Mutating a nanobody against a bacterial SRPBCC family protein

The surface this nanobody covered on its target, a bacterial SRPBCC family protein, took in part of a helical stretch, several strands and the loops beside them. All structures and binding effects below were predicted, and none were measured.

Target sequence: MAYIRESTHIDVTPAAAWDALRDWGALHTRLAAGFVTDTALDQGDRVVTFCDGSVVRERLVSCDEDAQRLAWSIVDGPYMHHHASAQVSDDGHGATVFVWIADVLPGTLAERTAQMMRLGIEAVRRTLDTADRVVDTR

Starting nanobody: EVQLVESGGGLVQPGGSLRLSCAASGYSFSNQVAGWYRQAPGKGREFVAAILGDGDTDYADSVKGRFTISRDNSKNTVYLQMNSLRAEDTAVYYCAAGKPGSFLIFYWGQGTQVTVSS

In silico complex, binder last:
């Protein structure tokens, strides 16, 4: 069993970060540019192409506006089970803490998944920092 | 060009043993994640066993204590020793190996049939 958690601080408001995160089909432009190179919608799923050429189908599980939390699953590839969530919150100063969690089976995929998420969360930080700025708080 | 070729499948009685082999060409198992999956008729693909680059192993609960995965880097081969076989182990067994430098691209073999029947 593998539980992976990555977090980063982002110099935008939680509302701006959430607006990008919740935009299901805009992953490669609004959320994780460069890390994700293409996103194509198919019957409510998103078919996601990563920078290394990997392609997965991601199925939306929930979009919780009050919690500012998005949850999804990779439903193909080598996973027996994949569930992930990303949640944004106020850091106490008007900027954002972005938390990405994944639970995966088999546990032998944990290192590859964690490596992917570390690269992805850095791309999220860069993408969102260049899209909006927190005026006077950063 | 990467090829993974499974061998060692066959017909065996309940309680019997088989050893599956997965030989690679154009790919090195050294320091890579590799494993075995199986698919029975009318069912989805099921994880069986995996070996990490550091040698750590993982098993599906249904096979723990009966199956052993191993790797011989000098022969560029991954093995699955299957003991105490049961009818529910009947499936096509596939070797899978992670592409170096990739997050989620895996190479897959063509599969070898294992049939357990009395």
């Amino acid at each position: 069993m593998a539980y992976i958690r990555e977090s980063t601080h982002i110099d935008v408001t939680p509302a701006a970060a959430w607006d990008a995160l919740r935009d299901w089909g805009a992953l490669h432009t609004r959320l994780a540019a460069g890390f994700v190179t293409d996103t194509a919608l198919d019957q409510g799923d998103r078919v996601v192409t990563f920078c290394d050429g990997s392609v997965v189908r991601e199925r939306l599980v929930s979009c919780d506006e009050d919690a500012q939390r998005l949850a999804w699953s990779i439903v193909d590839g080598p996973y027996m089970h994949h569930h992930a969530s990303a949640q944004v919150s106020d850091d106490g100063h008007g900027a954002t803490v972005f938390v990405w969690i994944a639970d995966v089976l088999p546990g032998t995929l944990a290192e590859r998944t964690a490596q992917m998420m570390r690269l992805g969360i850095e791309a999220v930080r860069r993408t969102l920092d260049t899209a909006d700025r927190v005026v006077d708080t950063r | 060009e990467v090829q993974l070729v499974e061998s060692g499948g066959g017909l065996v009685q309940p309680g019997g043993s088989l050893r599956l082999s997965c030989a690679a060409s154009g790919y090195s198992f050294s320091n890579q994640v590799a494993g075995w999956y199986r698919q029975a008729p009318g069912k989805g693909r099921e994880f069986v066993a995996a070996i990490l680059g550091d040698g750590d192993t993982d098993y599906a609960d249904s096979v723990k204590g009966r199956f052993t995965i191993s790797r011989d880097n000098s022969k560029n081969t991954v093995y699955l020793q299957m003991n105490s076989l049961r009818a529910e182990d009947t499936a096509v067994y596939y070797c899978a190996a992670g592409k170096p430098g990739s997050f989620l691209i895996f190479y897959w073999g063509q599969g070898t049939q294992v049939t357990v029947s009395s």

Numbering runs sequentially along each chain, with no antibody scheme. In the starting model, the binder's CDR3 reached between the target's Asp52 loop and the helix bearing Arg112. CDR2 lay against target Thr108, and framework residues covered the region around target Pro78 and Met80. Each variant was made from the best design so far, the baseline, and compared with it. Mutations always refer to the binder.

Variant 1. D58N and L104I came together. Asp58 in CDR2 had hydrogen bonded to the backbone of target Gly107 and touched Thr108. Leu104 in CDR3 had rested against target Tyr79 and Met116, with a backbone hydrogen bond to Ser54. The predicted result was a loss in binding relative to the baseline. No reliable pose emerged, so either the missing charge or isoleucine's branch near the backbone could have been responsible.

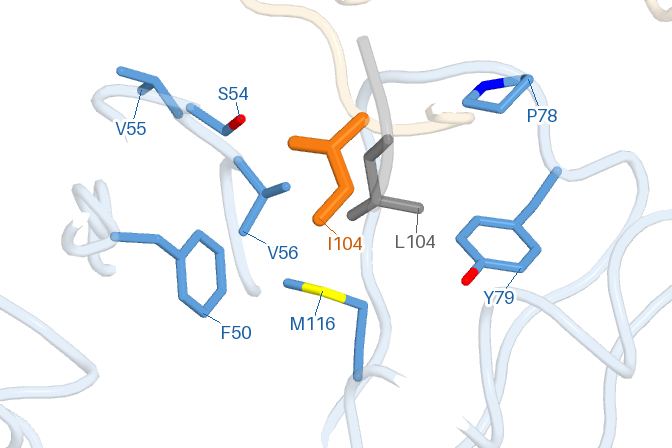
L104I near target Ser54, Tyr79 and Met116, with the old side chain gray, the new one orange and target residues blue. Each close-up shows one of several predicted models, with close polar atoms joined by dashes; the text follows the consensus of the predictions, so the two can differ.

Variant 2. F103L changed a CDR3 residue that had nestled among target Phe35, Phe50, Cys51, Asp52, Met116 and Leu119, its backbone bonded to Asp52 and Arg112. From what the model said, this likely diminished binding. The complex could not be placed with confidence. Leucine is still hydrophobic, but probably could not fill this largely nonpolar pocket as the ring had.

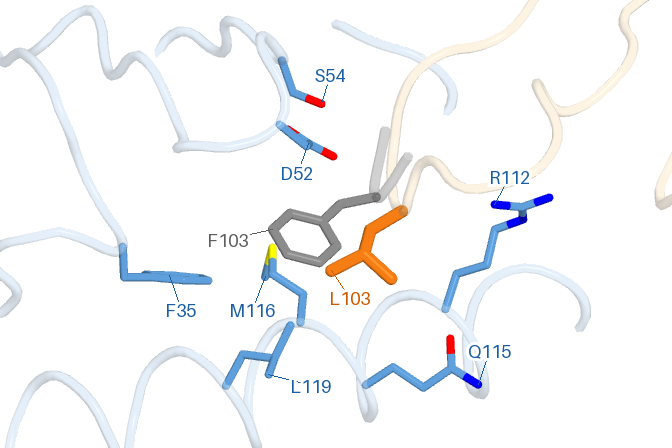
F103L with target Phe35, Asp52, Met116 and Leu119.

Variant 3. G98D was paired with L104V in CDR3. Gly98 had only grazed target Arg112, while Leu104 lay against Tyr79 and Met116. The interface was predicted to bind worse, and the pose was uncertain. Valine may have been too short, or aspartate too crowded where there had been no side chain.

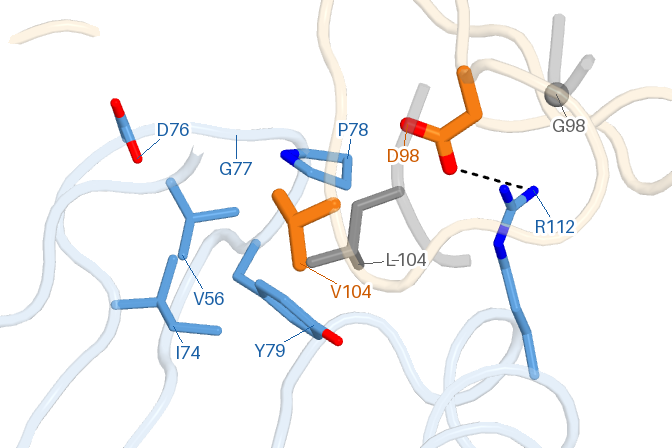
L104V and G98D with target Pro78, Tyr79 and Arg112.

Variant 4. S102G and L104M changed the same Leu104 along with CDR3's Ser102, which had hydrogen bonded to target Asp52 and, through its backbone, to Arg112. I read the prediction as a loss for binding. Again no dependable pose formed. Glycine removes a hydroxyl and methionine is more flexible than leucine, so either might have loosened the loop.

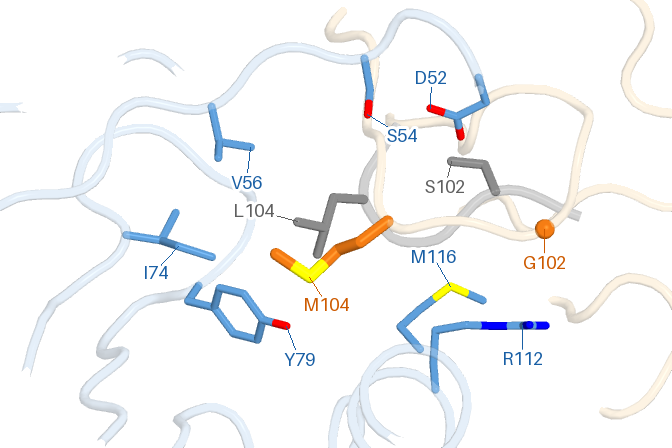
L104M and S102G with target Asp52, Tyr79, Arg112 and Met116.

Variant 5. F106L replaced a CDR3 ring that had leaned on target Pro78 and Leu109. This variant was expected to bind less avidly than the baseline, and the model settled on no clear arrangement. Aromatic rings stack well against proline, and leucine presumably offered a poorer surface.

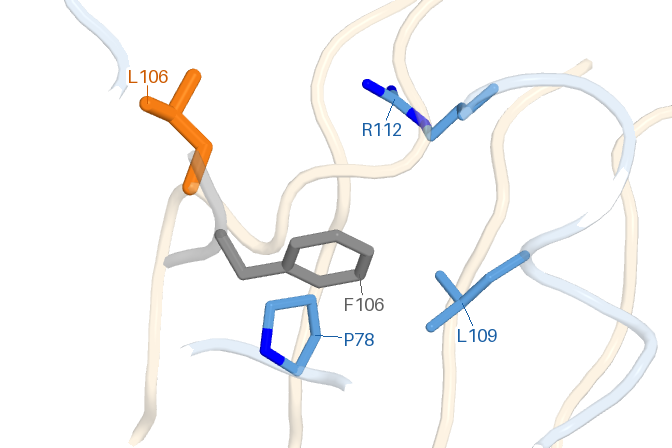
F106L, laid onto the earlier design's pose, with target Pro78, Leu109 and Arg112.

Variant 6. V33Q altered a CDR1 valine that had sat against target Arg112. The takeaway was that predicted binding improved greatly. Gln33 hydrogen bonded to both Arg112 and the backbone of target Thr108. Its longer reach and amide group probably suited this polar patch, where valine's side chain could form no such bonds. This became the baseline.

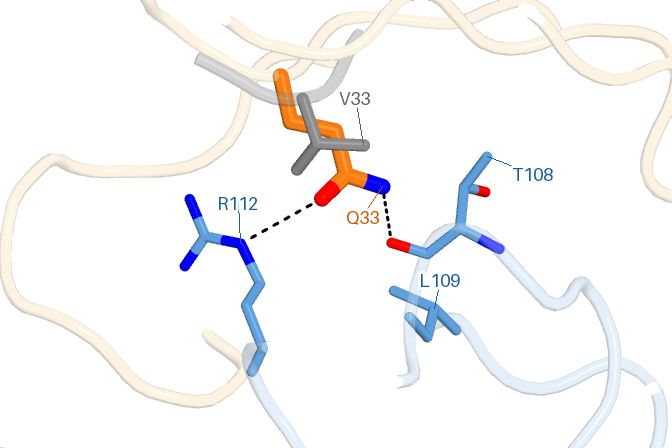
V33Q with target Thr108, Leu109 and Arg112.

Variant 7. L52D changed a CDR2 leucine that had touched target Thr108. The computed result was a gain in binding over the baseline. The binder's new Asp52 still touched Thr108, but nearby contacts shifted. Gln33 traded its earlier bonds for a different hydrogen bond to Thr108 and contact with target Leu109, while binder Asp58 swapped its Thr108 contact for target Pro106. A smaller, polar residue may have let these neighbours settle better. L52D was carried forward alongside V33Q.

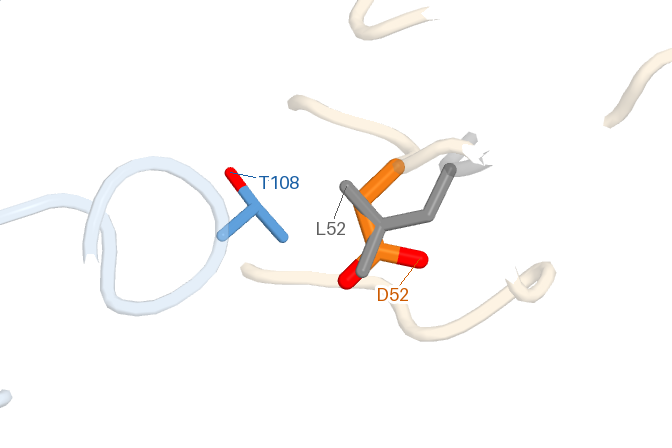
L52D beside target Thr108.

Variant 8. I105R put a charge in place of a CDR3 isoleucine that had lain over target Gly53 and Ser54. According to the model, it likely weakened binding. Arginine kept both contacts, while binder Ser102 gave up a hydrogen bond to target Arg112 and bonded to target Asp52 and Ser54. With no salt bridge to show for it, the long charged side chain may simply have disturbed the loop.

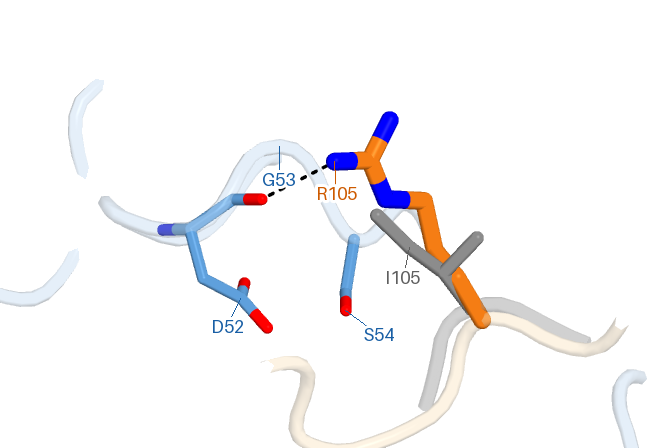
I105R with target Asp52, Gly53 and Ser54.

Variant 9. N31G removed a CDR1 side chain that had no consistent contact with the target. The modelled interface bound essentially no differently. Glycine made no steady contact either, as would fit a position outside the interface, and the baseline stayed.

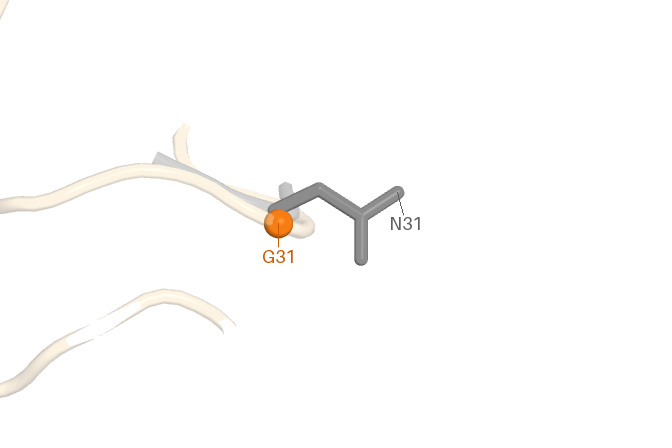
N31G, with no target residue close enough to be drawn.

Variant 10. F29I and Q32E both fell in CDR1. Phe29 had no lasting target contact, and Gln32 had just brushed target Arg112. As I saw it, the pair was a predicted loss for binding. Glu32 formed a salt bridge with Arg112, but the binder's Lys99 backbone and Ser102 each lost a hydrogen bond to that arginine. Ile29 stayed off the target, though removing the ring could have weakened CDR1's internal support.

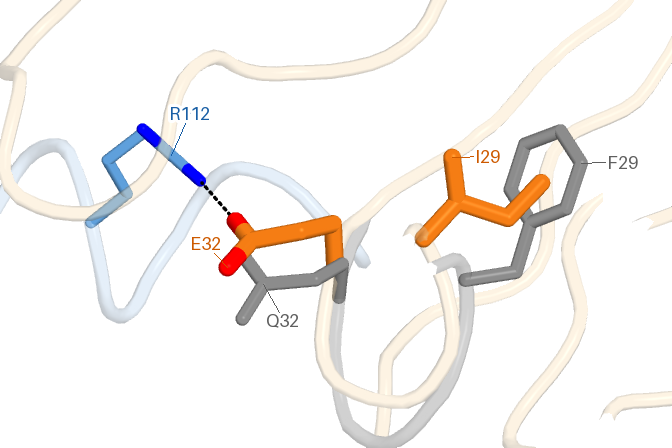
Q32E and F29I with target Arg112.

Variant 11. N31G and Q32E combined changes at Asn31, away from the target, and Gln32, on the fringe of target Arg112. The variant was predicted to bind about as well as the baseline. Neither new residue held a steady contact, so an acid here did not guarantee a salt bridge. The pair was not kept.

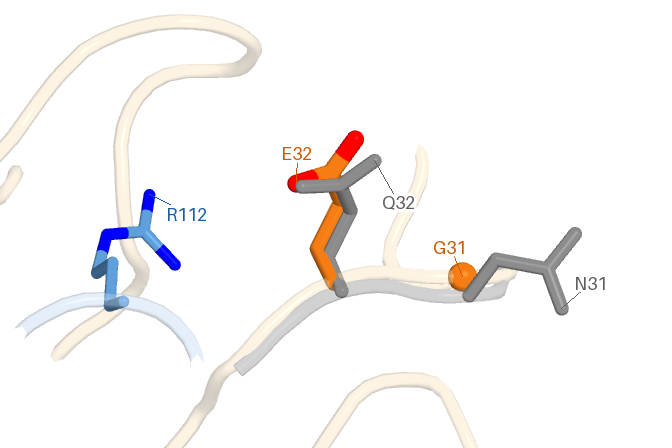
Q32E and N31G with target Arg112.

Variant 12. D58E came with K99T. Asp58 had touched target Pro106 and bonded to the Gly107 backbone, while Lys99 in CDR3 had bonded through its backbone to target Arg112. Here predicted binding deteriorated sharply. Both replacements kept those contacts, although binder Ser102 lost a hydrogen bond to Arg112. That hardly explained so large a drop, and neither mutation could be singled out.

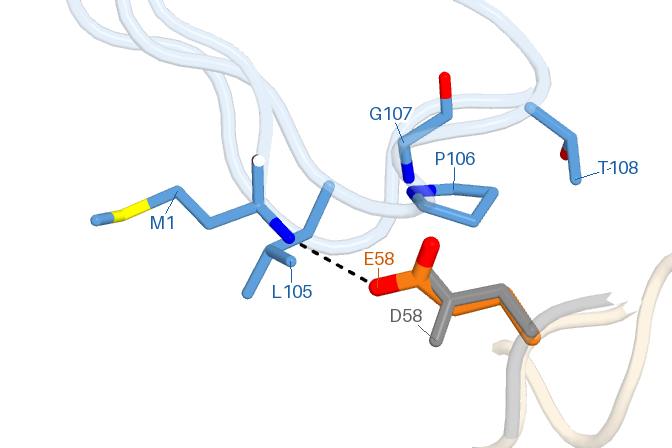
D58E with target Pro106, Gly107 and Thr108.

Variant 13. Q32E was tried alone, replacing the glutamine that skimmed target Arg112. The computed result was parity with the baseline, which stayed in place. Glu32 also made only marginal contact with the arginine. This suggested that the loss in variant 10 had depended on F29I.

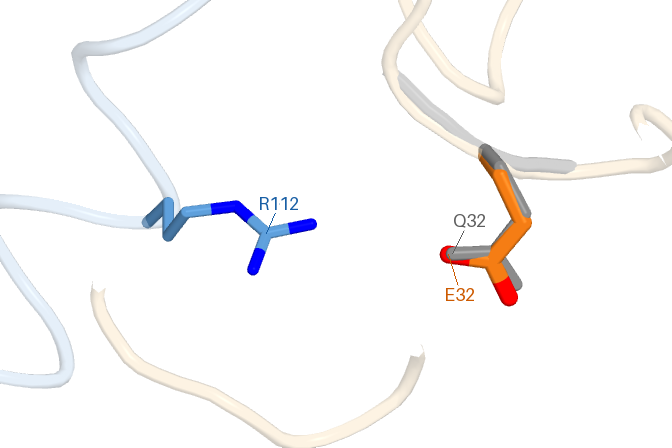
Q32E near target Arg112.

Variant 14. F106G removed the CDR3 ring that, in this baseline, rested on target Pro78. The model indicated that binding likely fell a long way, and it gave no trustworthy pose. Taken with F106L, this suggested a need for a broad side chain here, though glycine may also have made the loop too flexible.

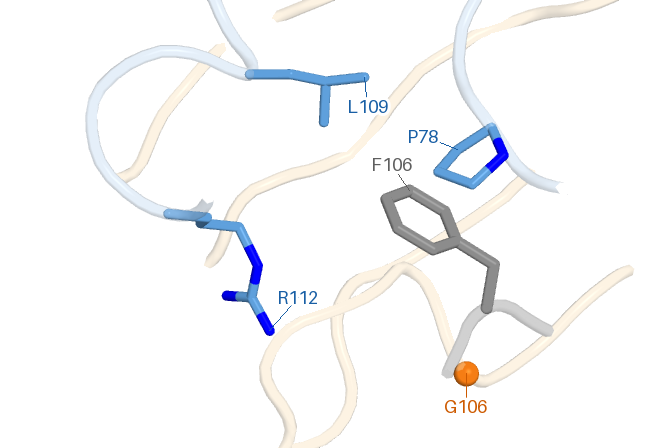
F106G with target Pro78, Leu109 and Arg112.

Variant 15. D58V replaced the CDR2 aspartate that touched target Pro106 and bonded to the Gly107 backbone. The interface was predicted to bind far worse. Val58 lost both interactions and touched target Thr108 instead. Binder Phe106 gained contact with target Leu109, while binder Leu104 left Pro78. The lost hydrogen bond was a plausible cause, since a valine side chain cannot satisfy a backbone polar group.

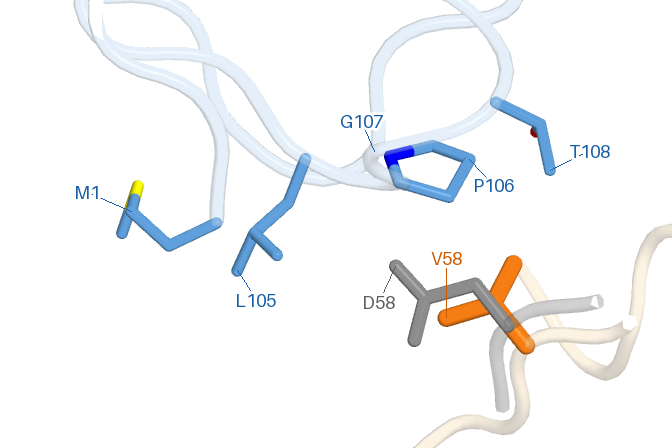
D58V with target Pro106, Gly107 and Thr108.

Variant 16. D52K reversed the charge of the binder's Asp52, which lay against target Thr108. To my eye, the prediction was a heavy loss for binding. No convincing pose remained. As aspartate had also outperformed leucine, the site seemed to favor a short or acidic side chain, though size and charge could not be separated.

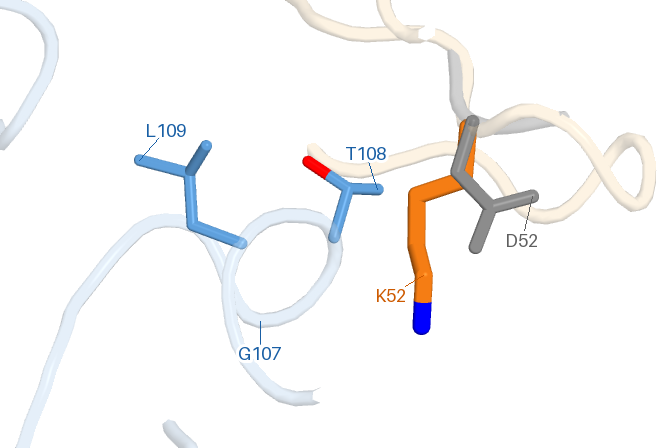
D52K, laid onto the earlier design's pose, with target Gly107, Thr108 and Leu109.

Variant 17. S102Y enlarged the CDR3 serine, whose side chain and backbone had both bonded to target Arg112. It was expected to bind less avidly than the baseline. Tyr102 kept the backbone bond and leaned on target Asp52, but the side-chain bond disappeared and binder Ile105 lost contact with target Gly53. The ring was probably too bulky for this polar spot.

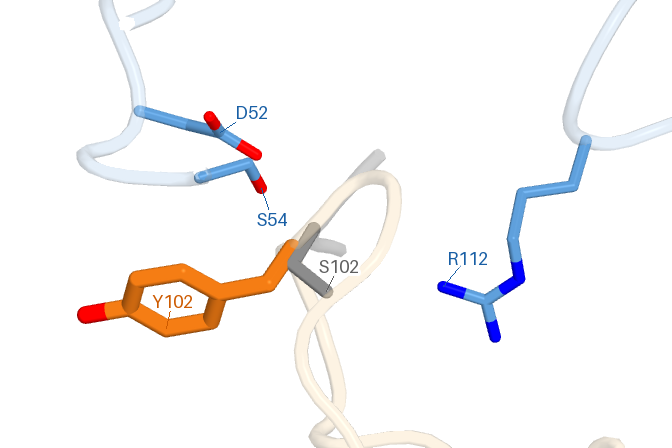
S102Y with target Asp52, Ser54 and Arg112.

Variant 18. Q32E and G98A changed a CDR1 and a CDR3 residue that had each barely reached target Arg112. The upshot was that predicted binding improved, and both were kept. Glu32 formed a salt bridge with Arg112, while Ala98 stayed at its margin. The binder's Lys99 backbone and Ser102 each lost a bond to Arg112, and Leu104 lost contact with target Val56. Because Q32E alone was neutral and the same bridge had accompanied a loss in variant 10, the bridge alone did not explain the gain. Alanine may have stiffened CDR3, but it was never tried without Glu32.

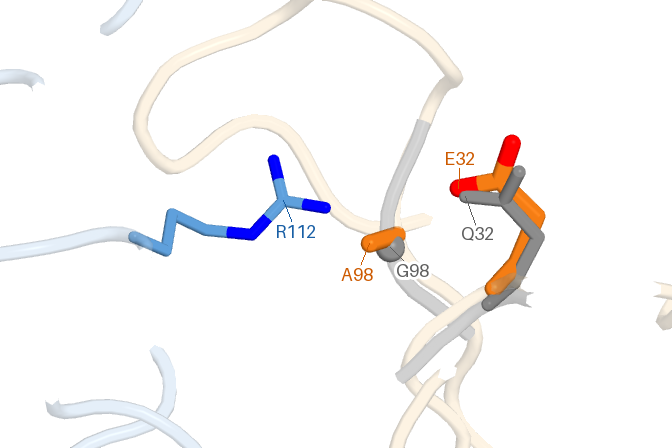
Q32E and G98A with target Arg112.

The best design overall was variant 18, carrying Q32E, V33Q, L52D and G98A. It had a confidently modelled interface and was predicted to bind far better than the start.

Final nanobody: EVQLVESGGGLVQPGGSLRLSCAASGYSFSNEQAGWYRQAPGKGREFVAAIDGDGDTDYADSVKGRFTISRDNSKNTVYLQMNSLRAEDTAVYYCAAAKPGSFLIFYWGQGTQVTVSS

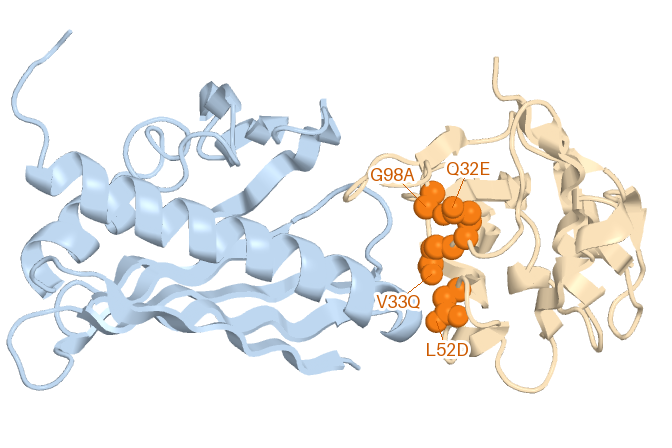
The whole final complex, with the target pale blue, the binder pale orange and side chains that differ from the start as orange spheres.

What this target wanted, as far as the predictions went, was a hydrophobic CDR3 anchor with well-fitted polar residues beside it. They favored phenylalanine at binder position 103, in the pocket by target Phe35 and Met116, and at 106, against target Pro78. They also supported keeping binder Leu104 and Ile105, although Leu104 was only ever changed in pairs. Framework Tyr37 and Phe47 contacted the target but were never varied.

Around target Pro106 to Thr108, the predictions favored glutamine at binder position 33 and aspartate at 52 and 58. Near target Arg112, they favored a small polar Ser102, and Glu32 in combination with Ala98. Binder Asp54 ended up near the like-charged target Glu111, a possible repulsion that went untested.

The predictions argued against shrinking either CDR3 phenylalanine, placing long basic side chains at binder positions 52 or 105, putting valine at 58 or crowding 102 with a ring. They also cautioned against assuming that a residue without target contacts, such as binder Phe29, was free to change.